The target was nucleoid-associated protein EOP11_16535, from bacteria.

Target sequence: MRRGGGGGGGGMGNMQQLMQQAKQMQQKMEQMQAELATKTVEGAAGGGAVKAVVSGKQELISLVIAPEALEGADAEMLSDMVKGAVNEALRKSLELQNSMMGGAMGGMSLPPGLF

Starting antibody Fv, numbered sequentially along each chain: VH: EVQLQESGPSLVKPSQTLSLTCSVTGDSITSHFWSWIRKFPGNKLEYMGYIAEGGSTDYHPSLKSRISITRDTSKNQYYLQLNSVTTEDTATYYCARDEFDYWGQGTSVTVSS VL: DIVLTQSPATLSVTPGDSVSLSCRASQSIYKLLHWYQQKSHESPRLLIKYATKLESGIPSRFSGSGSGTDFTLSINSVETEDFGMYFCQQVYKSPYTFGGGTKLEIK

Structure prediction before any mutation:
Amino acid sequence: MRRGGGGGGGGMGNMQQLMQQAKQMQQKMEQMQAELATKTVEGAAGGGAVKAVVSGKQELISLVIAPEALEGADAEMLSDMVKGAVNEALRKSLELQNSMMGGAMGGMSLPPGLF
Amino acid sequence: EVQLQESGPSLVKPSQTLSLTCSVTGDSITSHFWSWIRKFPGNKLEYMGYIAEGGSTDYHPSLKSRISITRDTSKNQYYLQLNSVTTEDTATYYCARDEFDYWGQGTSVTVSS
Amino acid sequence: DIVLTQSPATLSVTPGDSVSLSCRASQSIYKLLHWYQQKSHESPRLLIKYATKLESGIPSRFSGSGSGTDFTLSINSVETEDFGMYFCQQVYKSPYTFGGGTKLEIK
């Protein structure tokens, strides 16, 4: 049907559809943000000598350093391992966020720059 | 007290998926990072990757496109999947706990047509 | 990747001898090096972690030293049960590479 009795180009139909889609997107985004806040990912350096836990919102939750790894350690070594573990966890947090955004937005068209 | 035991097929054909299981007793799989390591003919050892306490994974860059490490916490097991194997994947495969203090006894896998 | 070079490739000794095995890293790994023993048809056994820390249950005749790029595993008065392969592993930067091994054999 090139023309529909109630759906084609007339009146408020296109505006109502855009408003409905925007509302659904906002609800999905709020749900995604709440879910991300409860999820965690992990990173490690030094074969487990340093372990980092980061939330889905990229907040560092914990950092654990094995006491045995500190014998003979200097500040440069410790800094490198902490940076490595935290950055690995942050990368995984971003991957988690991207995966959830892809799934949440799969049925919707998102305008550029909305987020 | 902590024990790890690998299981799976000893022979896999090229291009197939190698699937291995590590069964853990004496420790909870959610309390440590758990790794896969393999030993090639000629005594070369290669670290493959891990699964973390919360289920996050990390993989050797050369394997990243075809490796998967997963787990089942209810069975206290974690798994290795290696896709598209070749004869170069012939090795003894080990599971190990983080810091590499406990190892399984290893399982020999031959990739041959 | 960090390359670990172990030497010698083979070391033939008589029980009672004291020996040193070398592991050299291609860049500084501080003290983040583990030593393993592997006998035929067995899994690797952790001997020393973090270059110097003797693992629980390992005989005190084993010791480790070094930091940076040069590391040594020492066995004081080798016993017949000590023959086998010895590997080093760096645990500083993934991938956690291993050395090529030193075979300790009876002579």
């Amino acid at each position: 049907m090139r023309r529909g009795g109630g759906g084609g180009g007339g009146g408020m139909g296109n505006m109502q559809q855009l408003m409905q889609q925007a509302k659904q997107m906002q609800q999905k985004m709020e749900q995604m943000q709440a879910e991300l806040a409860t999820k965690t990912v992990e990173g490690a350096a030094g074969g487990g000598a340093v372990k980092a836990v980061v939330s889905g919102k990229q907040e560092l939750i914990s950092l654990v350093i094995a006491p045995e790894a500190l014998e003979g350690a200097d500040a440069e070594m410790l800094s490198d391992m902490v940076k490595g573990a935290v950055n690995e966890a942050l990368r995984k947090s971003l991957e988690l966020q991207n995966s959830m955004m892809g799934g949440a937005m799969g049925g919707m068209s998102l305008p550029p720059g909305l987020f | 007290e902590v024990q790890l035991q690998e299981s799976g097929p000893s022979l896999v054909k090229p291009s197939q998926t190698l699937s291995l299981t590590c069964s853990v007793t004496g420790d909870s799989i959610t309390s440590h990072f758990w790794s896969w390591i393999r030993k090639f003919p000629g005594n070369k050892l290669e670290y493959m990757g891990y699964i973390a306490e919360g289920g996050s994974t990390d993989y050797h860059p050369s394997l990243k496109s075809r490796i998967s490490i997963t787990r089942d916490t209810s069975k206290n097991q974690y798994y290795l999947q290696l896709n598209s194997v070749t004869t170069e994947d012939t090795a003894t495969y080990y599971c190990a706990r983080d810091e590499f203090d406990y190892w399984g006894q290893g399982t020999s896998v031959t990739v041959s047509s | 990747d960090i390359v670990l070079t172990q030497s010698p490739a083979t070391l033939s000794v008589t029980p009672g001898d004291s020996v040193s095995l070398s592991c050299r890293a291609s860049q500084s790994i501080y003290k983040l090096l583990h030593w393993y023993q592997q006998k035929s048809h067995e899994s690797p056994r952790l001997l020393i972690k973090y270059a110097t820390k003797l693992e629980s249950g390992i005989p005190s005749r084993f010791s480790g030293s070094g930091s940076g790029t040069d590391f040594t595993l020492s066995i004081n008065s080798v016993e017949t049960e000590d023959f086998g392969m010895y590997f080093c592993q760096q645990v500083y930067k993934s991938p956690y590479t291993f050395g090529g091994g030193t075979k300790l054999e009876i002579k």

All structures were predicted, and each effect came from comparing modeled interfaces rather than from measurement.

## Step 1: VH Glu99Tyr and VL Val91Gln

VH Glu99 made a backbone hydrogen bond to the target's Gly47 and lay near its like-charged Glu68. VL Val91 made backbone bonds to Gly46 and Gly47. The variant was predicted to bind less tightly than the incumbent, the best design so far. Both new residues merely packed on Gly47, suggesting that this glycine loop favored backbone pairing over bulk.

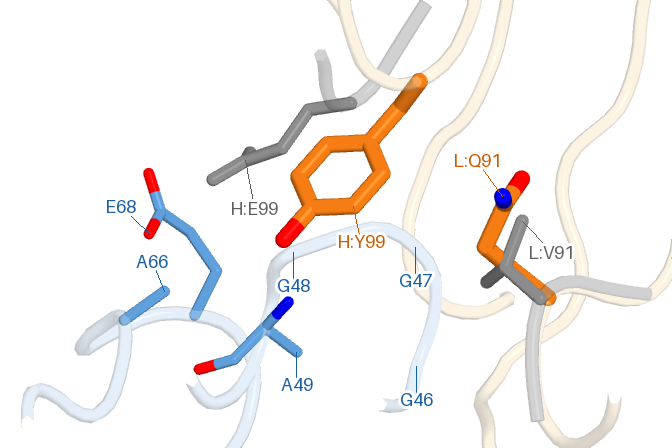
VH Glu99Tyr and VL Val91Gln near target Gly46, Gly47 and Glu68, with old side chains gray, new ones orange and target residues blue. Only one of the repeated predictions is pictured each time, with dashes for its possible hydrogen bonds; the text follows the consensus of the predictions, so the two can differ.

## Step 2: VL Leu32Glu

Leu32 packed on the target's Met77 and Met81. Predicted affinity diminished. Glutamate reached the same methionines, but these nonpolar neighbors probably accommodated its charge poorly.

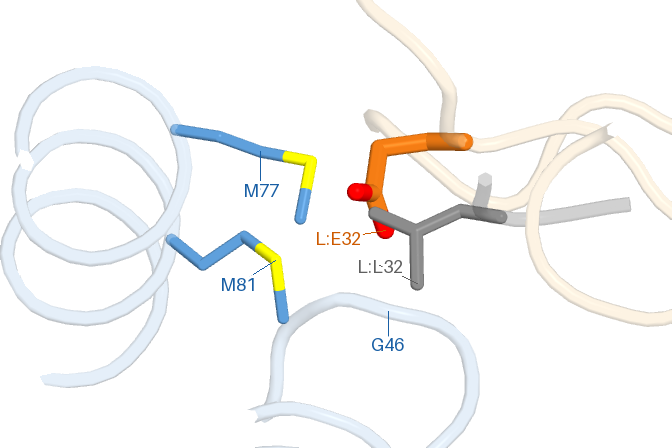
VL Leu32Glu beside target Met77 and Met81.

## Step 3: VH Glu53Trp and VH Ser56Tyr

Glu53 formed a salt bridge with the target's Lys51, and Ser56 hydrogen-bonded to both backbone and side chain of its Glu42. When these replacements were modeled, the complex was greatly destabilized. No reliable binding arrangement emerged, so crowding by either ring remained a conjecture.

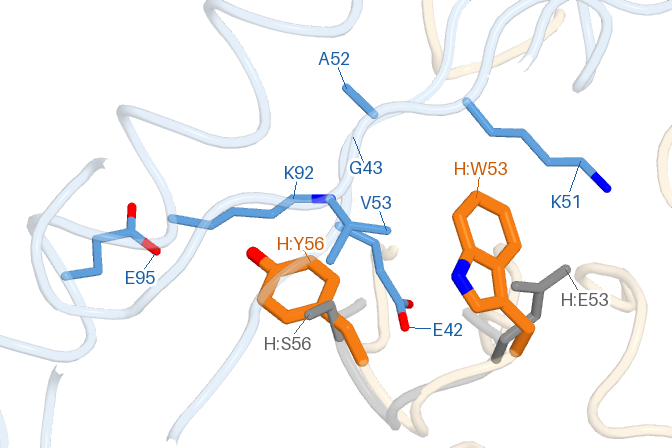
VH Glu53Trp and Ser56Tyr near target Glu42 and Lys51.

## Step 4: VH Glu53Tyr and VL Lys53Tyr

VH Glu53 paired with the target's Lys51, while VL Lys53 paired with Glu71 and packed on Glu68. Predicted recognition was poorer. The VH tyrosine rested on Lys51, and the VL tyrosine bonded to the Gly72 backbone and touched Met77. These contacts apparently did not repay the lost salt bridges.

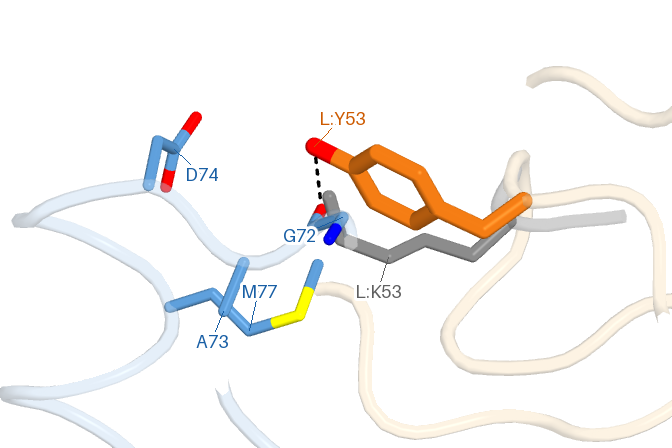
VL Lys53Tyr near target Gly72 and Met77, with the old binder superimposed on the new pose.

## Step 5: VH Ala52Ser and VL Tyr30Phe

Ala52 packed on the target's Glu42, and Tyr30 on its Met77. The modeled complex bound less tightly than the incumbent. Serine hydrogen-bonded to Glu42, but VH Ser56 lost bonds to that residue, and phenylalanine lay against Asp80 instead of Met77. Either disturbance could have been responsible.

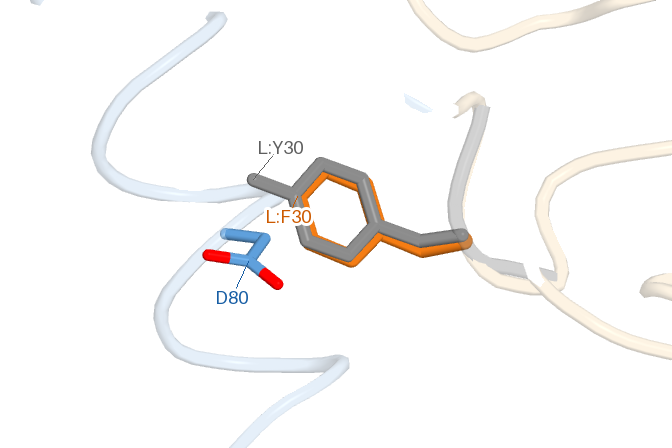
VL Tyr30Phe beside target Asp80, with the old binder superimposed on the new pose.

## Step 6: VH Tyr50Val

Tyr50 hydrogen-bonded to the target's Glu88 and Lys92. Predicted affinity fell, and the variant could not be placed with confidence. Short, nonpolar valine presumably could not replace a hydroxyl that reached both charged residues.

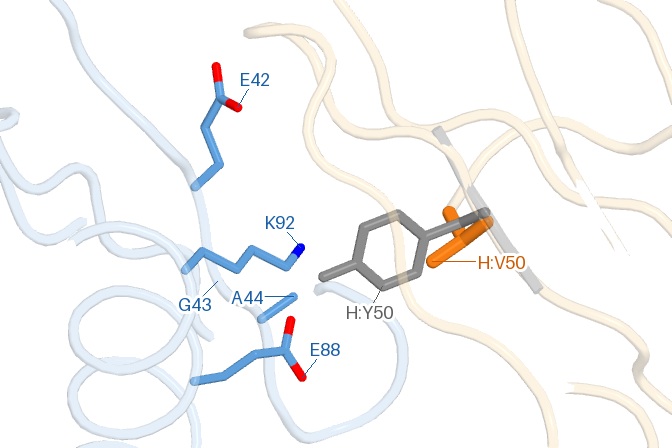
VH Tyr50Val near target Glu88 and Lys92, with the variant superimposed on the earlier pose.

## Step 7: VH Gly54Phe

Gly54 bonded through its backbone to the target's Glu42. With phenylalanine modeled, the complex was essentially unaffected, and the incumbent stayed. The bond survived and the ring packed on Glu42 and Val53, while VH Asp58 lost its salt bridge to the target's Arg91. The backbone seemed to matter most here.

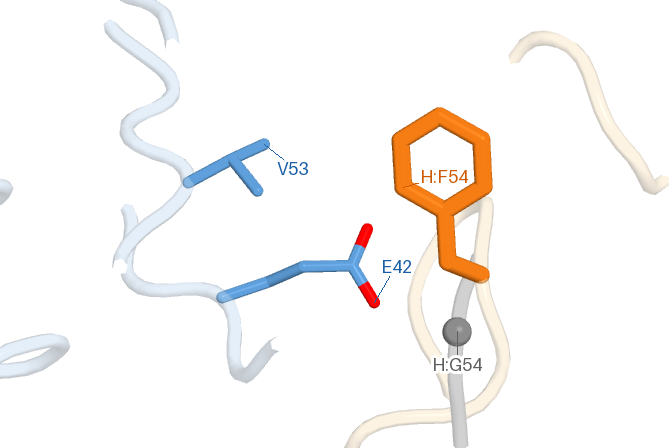
VH Gly54Phe beside target Glu42 and Val53.

## Step 8: VH Tyr50Leu and VH Ser56Arg

Tyr50 bonded to the target's Glu88 and Lys92, and Ser56 to its Glu42. Predicted recognition was far poorer, with no dependable pose. Leucine, like valine, lacked the hydroxyl, and arginine may have been too large for the serine's site, but their effects could not be separated.

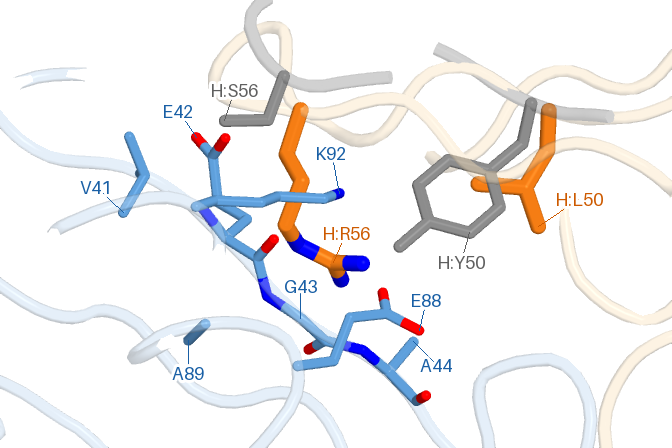
VH Tyr50Leu and Ser56Arg near target Glu42, Glu88 and Lys92, with the variant superimposed on the earlier pose.

## Step 9: VH Glu99Gly and VL Lys53His

Glu99 bonded to the target's Gly47 backbone and sat near Glu68, while Lys53 formed a salt bridge with Glu71. The variant was predicted to bind more tightly and became the incumbent. Glycine kept the backbone bond that tyrosine had lost, and histidine only grazed Glu71. Relief of repulsion from Glu68 was a plausible cause, although neither replacement was tested alone.

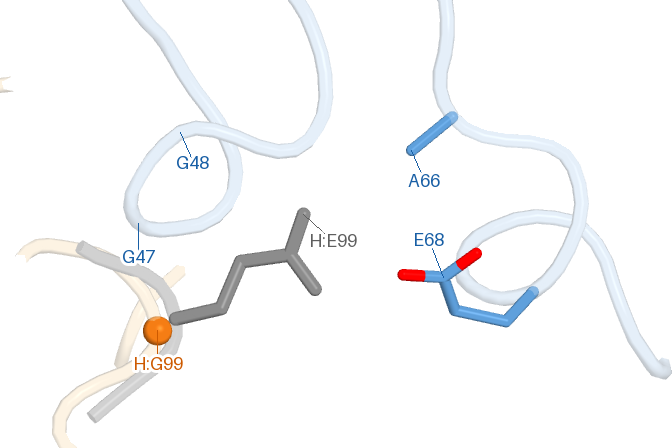
VH Glu99Gly near target Gly47 and Glu68.

## Step 10: VL Tyr96Phe

Tyr96 packed on the target's Gly47. Predicted affinity dropped below the incumbent's. Phenylalanine packed there too, so the contacts did not explain the loss, though the replacement itself pointed to the missing hydroxyl.

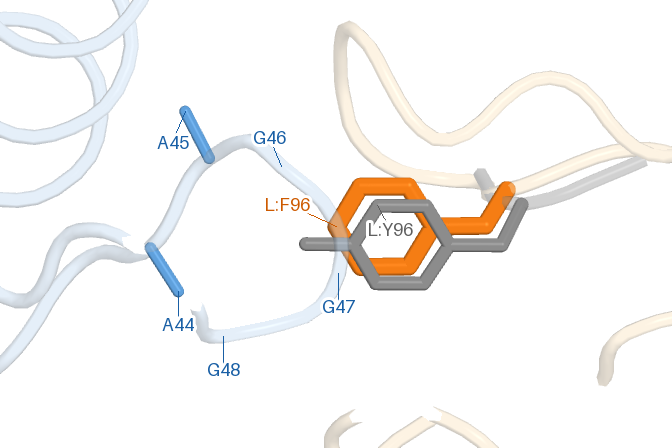
VL Tyr96Phe beside target Gly46, Gly47 and Gly48.

## Step 11: VH Asp98Ala and VL Tyr96His

Asp98 formed a salt bridge with the target's Lys51, and Tyr96 lay on its Gly47. The modeled complex was strongly destabilized. Alanine touched Gly48 and histidine stayed on Gly47, but the pose shifted and VH Tyr50 lost its bond to Glu88. The salt bridge, the tyrosine or both may have held the antibody in register.

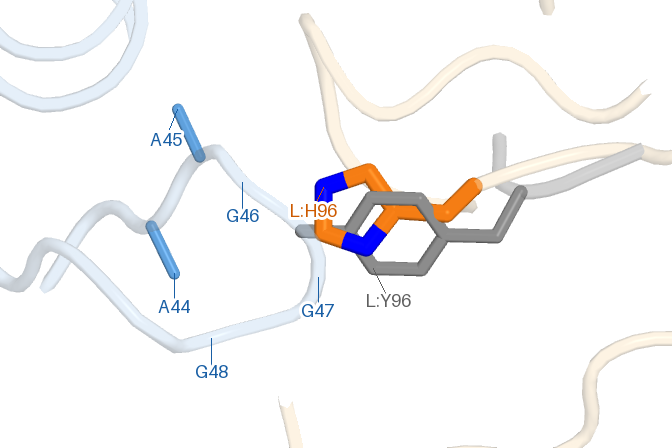
VL Tyr96His beside the target stretch from Ala44 to Gly48.

## Step 12: VL His53Arg and VL Ser94His

His53 made only marginal contact with the target's Glu71, as did Ser94 with its Glu88. Predicted recognition was better, and both replacements were carried forward. Arginine bonded to the backbones of Glu68 and Glu71, and VL Lys49 regained a salt bridge with Glu68. His94 still only brushed Glu88. A long cation probably suited this acidic patch, though the credit could not be divided.

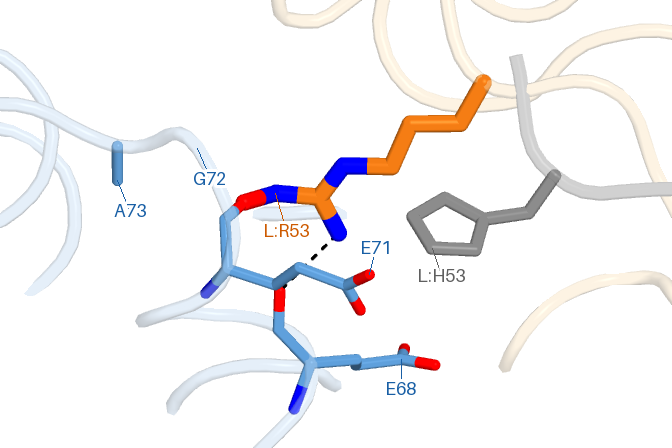
VL His53Arg beside target Glu68 and Glu71.

## Step 13: VL Tyr50Glu

VL Tyr50 packed on the target's Gly46 and bonded to its backbone. The variant was predicted to bind less tightly. Glutamate scarcely reached Ala49 and Glu68, and VL Arg53 lost its bond to the Glu71 backbone. Losing the ring and adding negative charge near Glu68 probably both hurt.

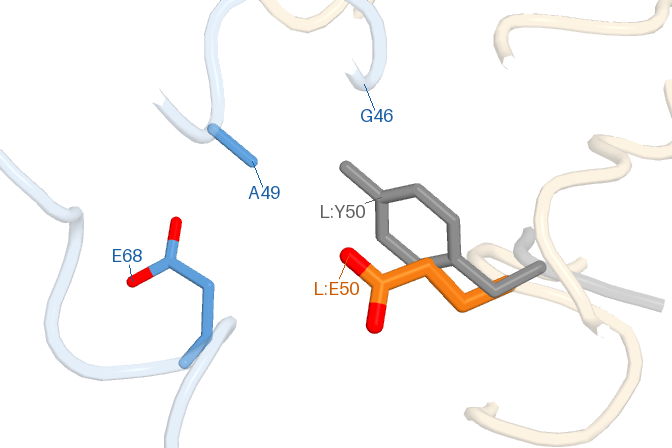
VL Tyr50Glu near target Gly46, Ala49 and Glu68.

## Step 14: VL Tyr92Arg

Tyr92 packed on and hydrogen-bonded to the target's Asp80. Predicted affinity improved, making this variant the incumbent. Arginine kept the packing and formed a salt bridge with Asp80, and VL Arg53 gained one with Glu71. Complementary charge was the likely benefit.

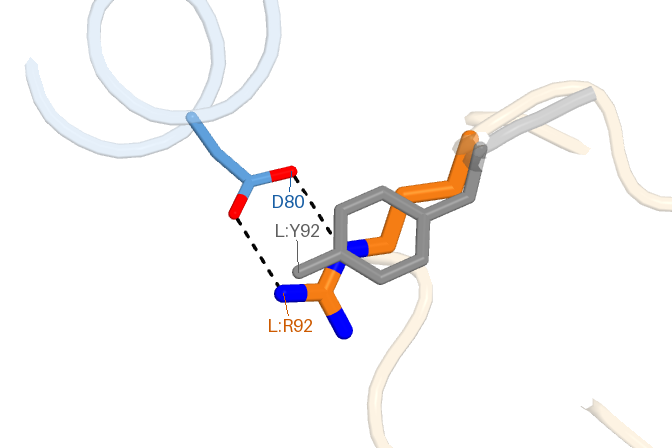
VL Tyr92Arg beside target Asp80.

## Step 15: VH Gly54Lys

Gly54 still bonded through its backbone to the target's Glu42. When lysine was modeled, stability was about unchanged, and the replacement was not kept. Like phenylalanine, it preserved the bond and packed on Glu42 and Val53, again suggesting a tolerant position.

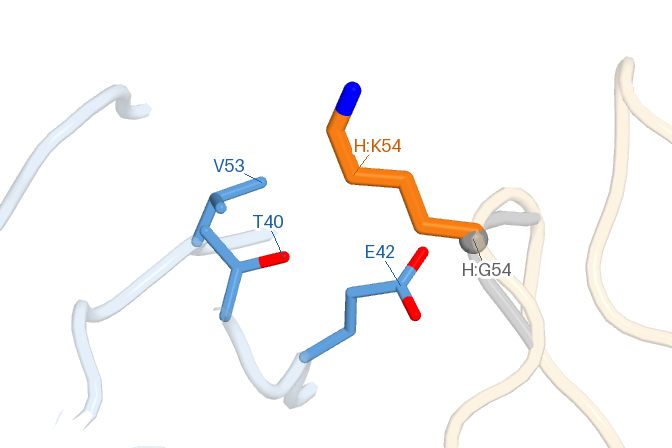
VH Gly54Lys near target Thr40, Glu42 and Val53.

## The resulting design

The best design came from step 14 and differed from the start by VH Glu99Gly and VL Lys53Arg, Tyr92Arg and Ser94His. Its interface was modeled with confidence, and it was predicted to bind far better than the starting antibody.

Final sequence: VH: EVQLQESGPSLVKPSQTLSLTCSVTGDSITSHFWSWIRKFPGNKLEYMGYIAEGGSTDYHPSLKSRISITRDTSKNQYYLQLNSVTTEDTATYYCARDGFDYWGQGTSVTVSS VL: DIVLTQSPATLSVTPGDSVSLSCRASQSIYKLLHWYQQKSHESPRLLIKYATRLESGIPSRFSGSGSGTDFTLSINSVETEDFGMYFCQQVRKHPYTFGGGTKLEIK

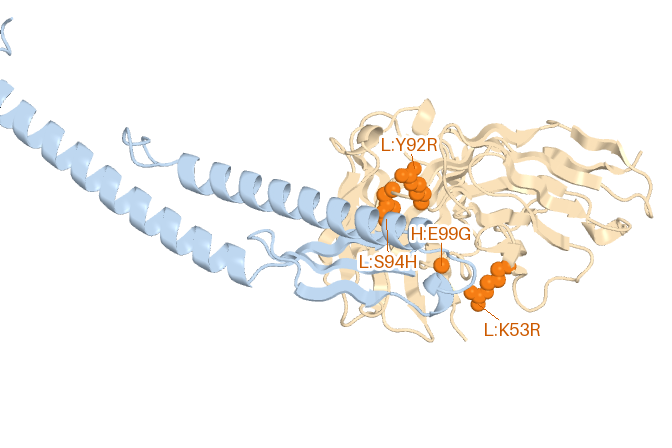
The final complex, with the target pale blue, the binder pale orange and the side chains that differ from the start as orange spheres.

## What the target favored

The predictions favored matching charges locally. Arginines at VL 53 and 92 met the target's Glu71 and Asp80, while VH Glu53 and Asp98 met its Lys51. The target's Gly46 and Gly47 suited backbone bonds from VL Val91 and VH Gly99, along with tyrosines at VL 50 and 96, each of which bonded to that loop's backbone in the final model.

The target's Glu88 and Lys92 favored tyrosine at VH 50, and its Met77 and Met81 favored a nonpolar residue at VL 32. Its Glu42 appeared to suit a small hydrogen-bonding residue at VH 56, whereas VH 54 tolerated large side chains without gain.

The models argued against acids near the target's Glu68 or the two methionines, against removing the hydroxyl at VH 50 or VL 96, and, less certainly because those replacements came in pairs, against trading salt bridges or backbone bonds for bulk.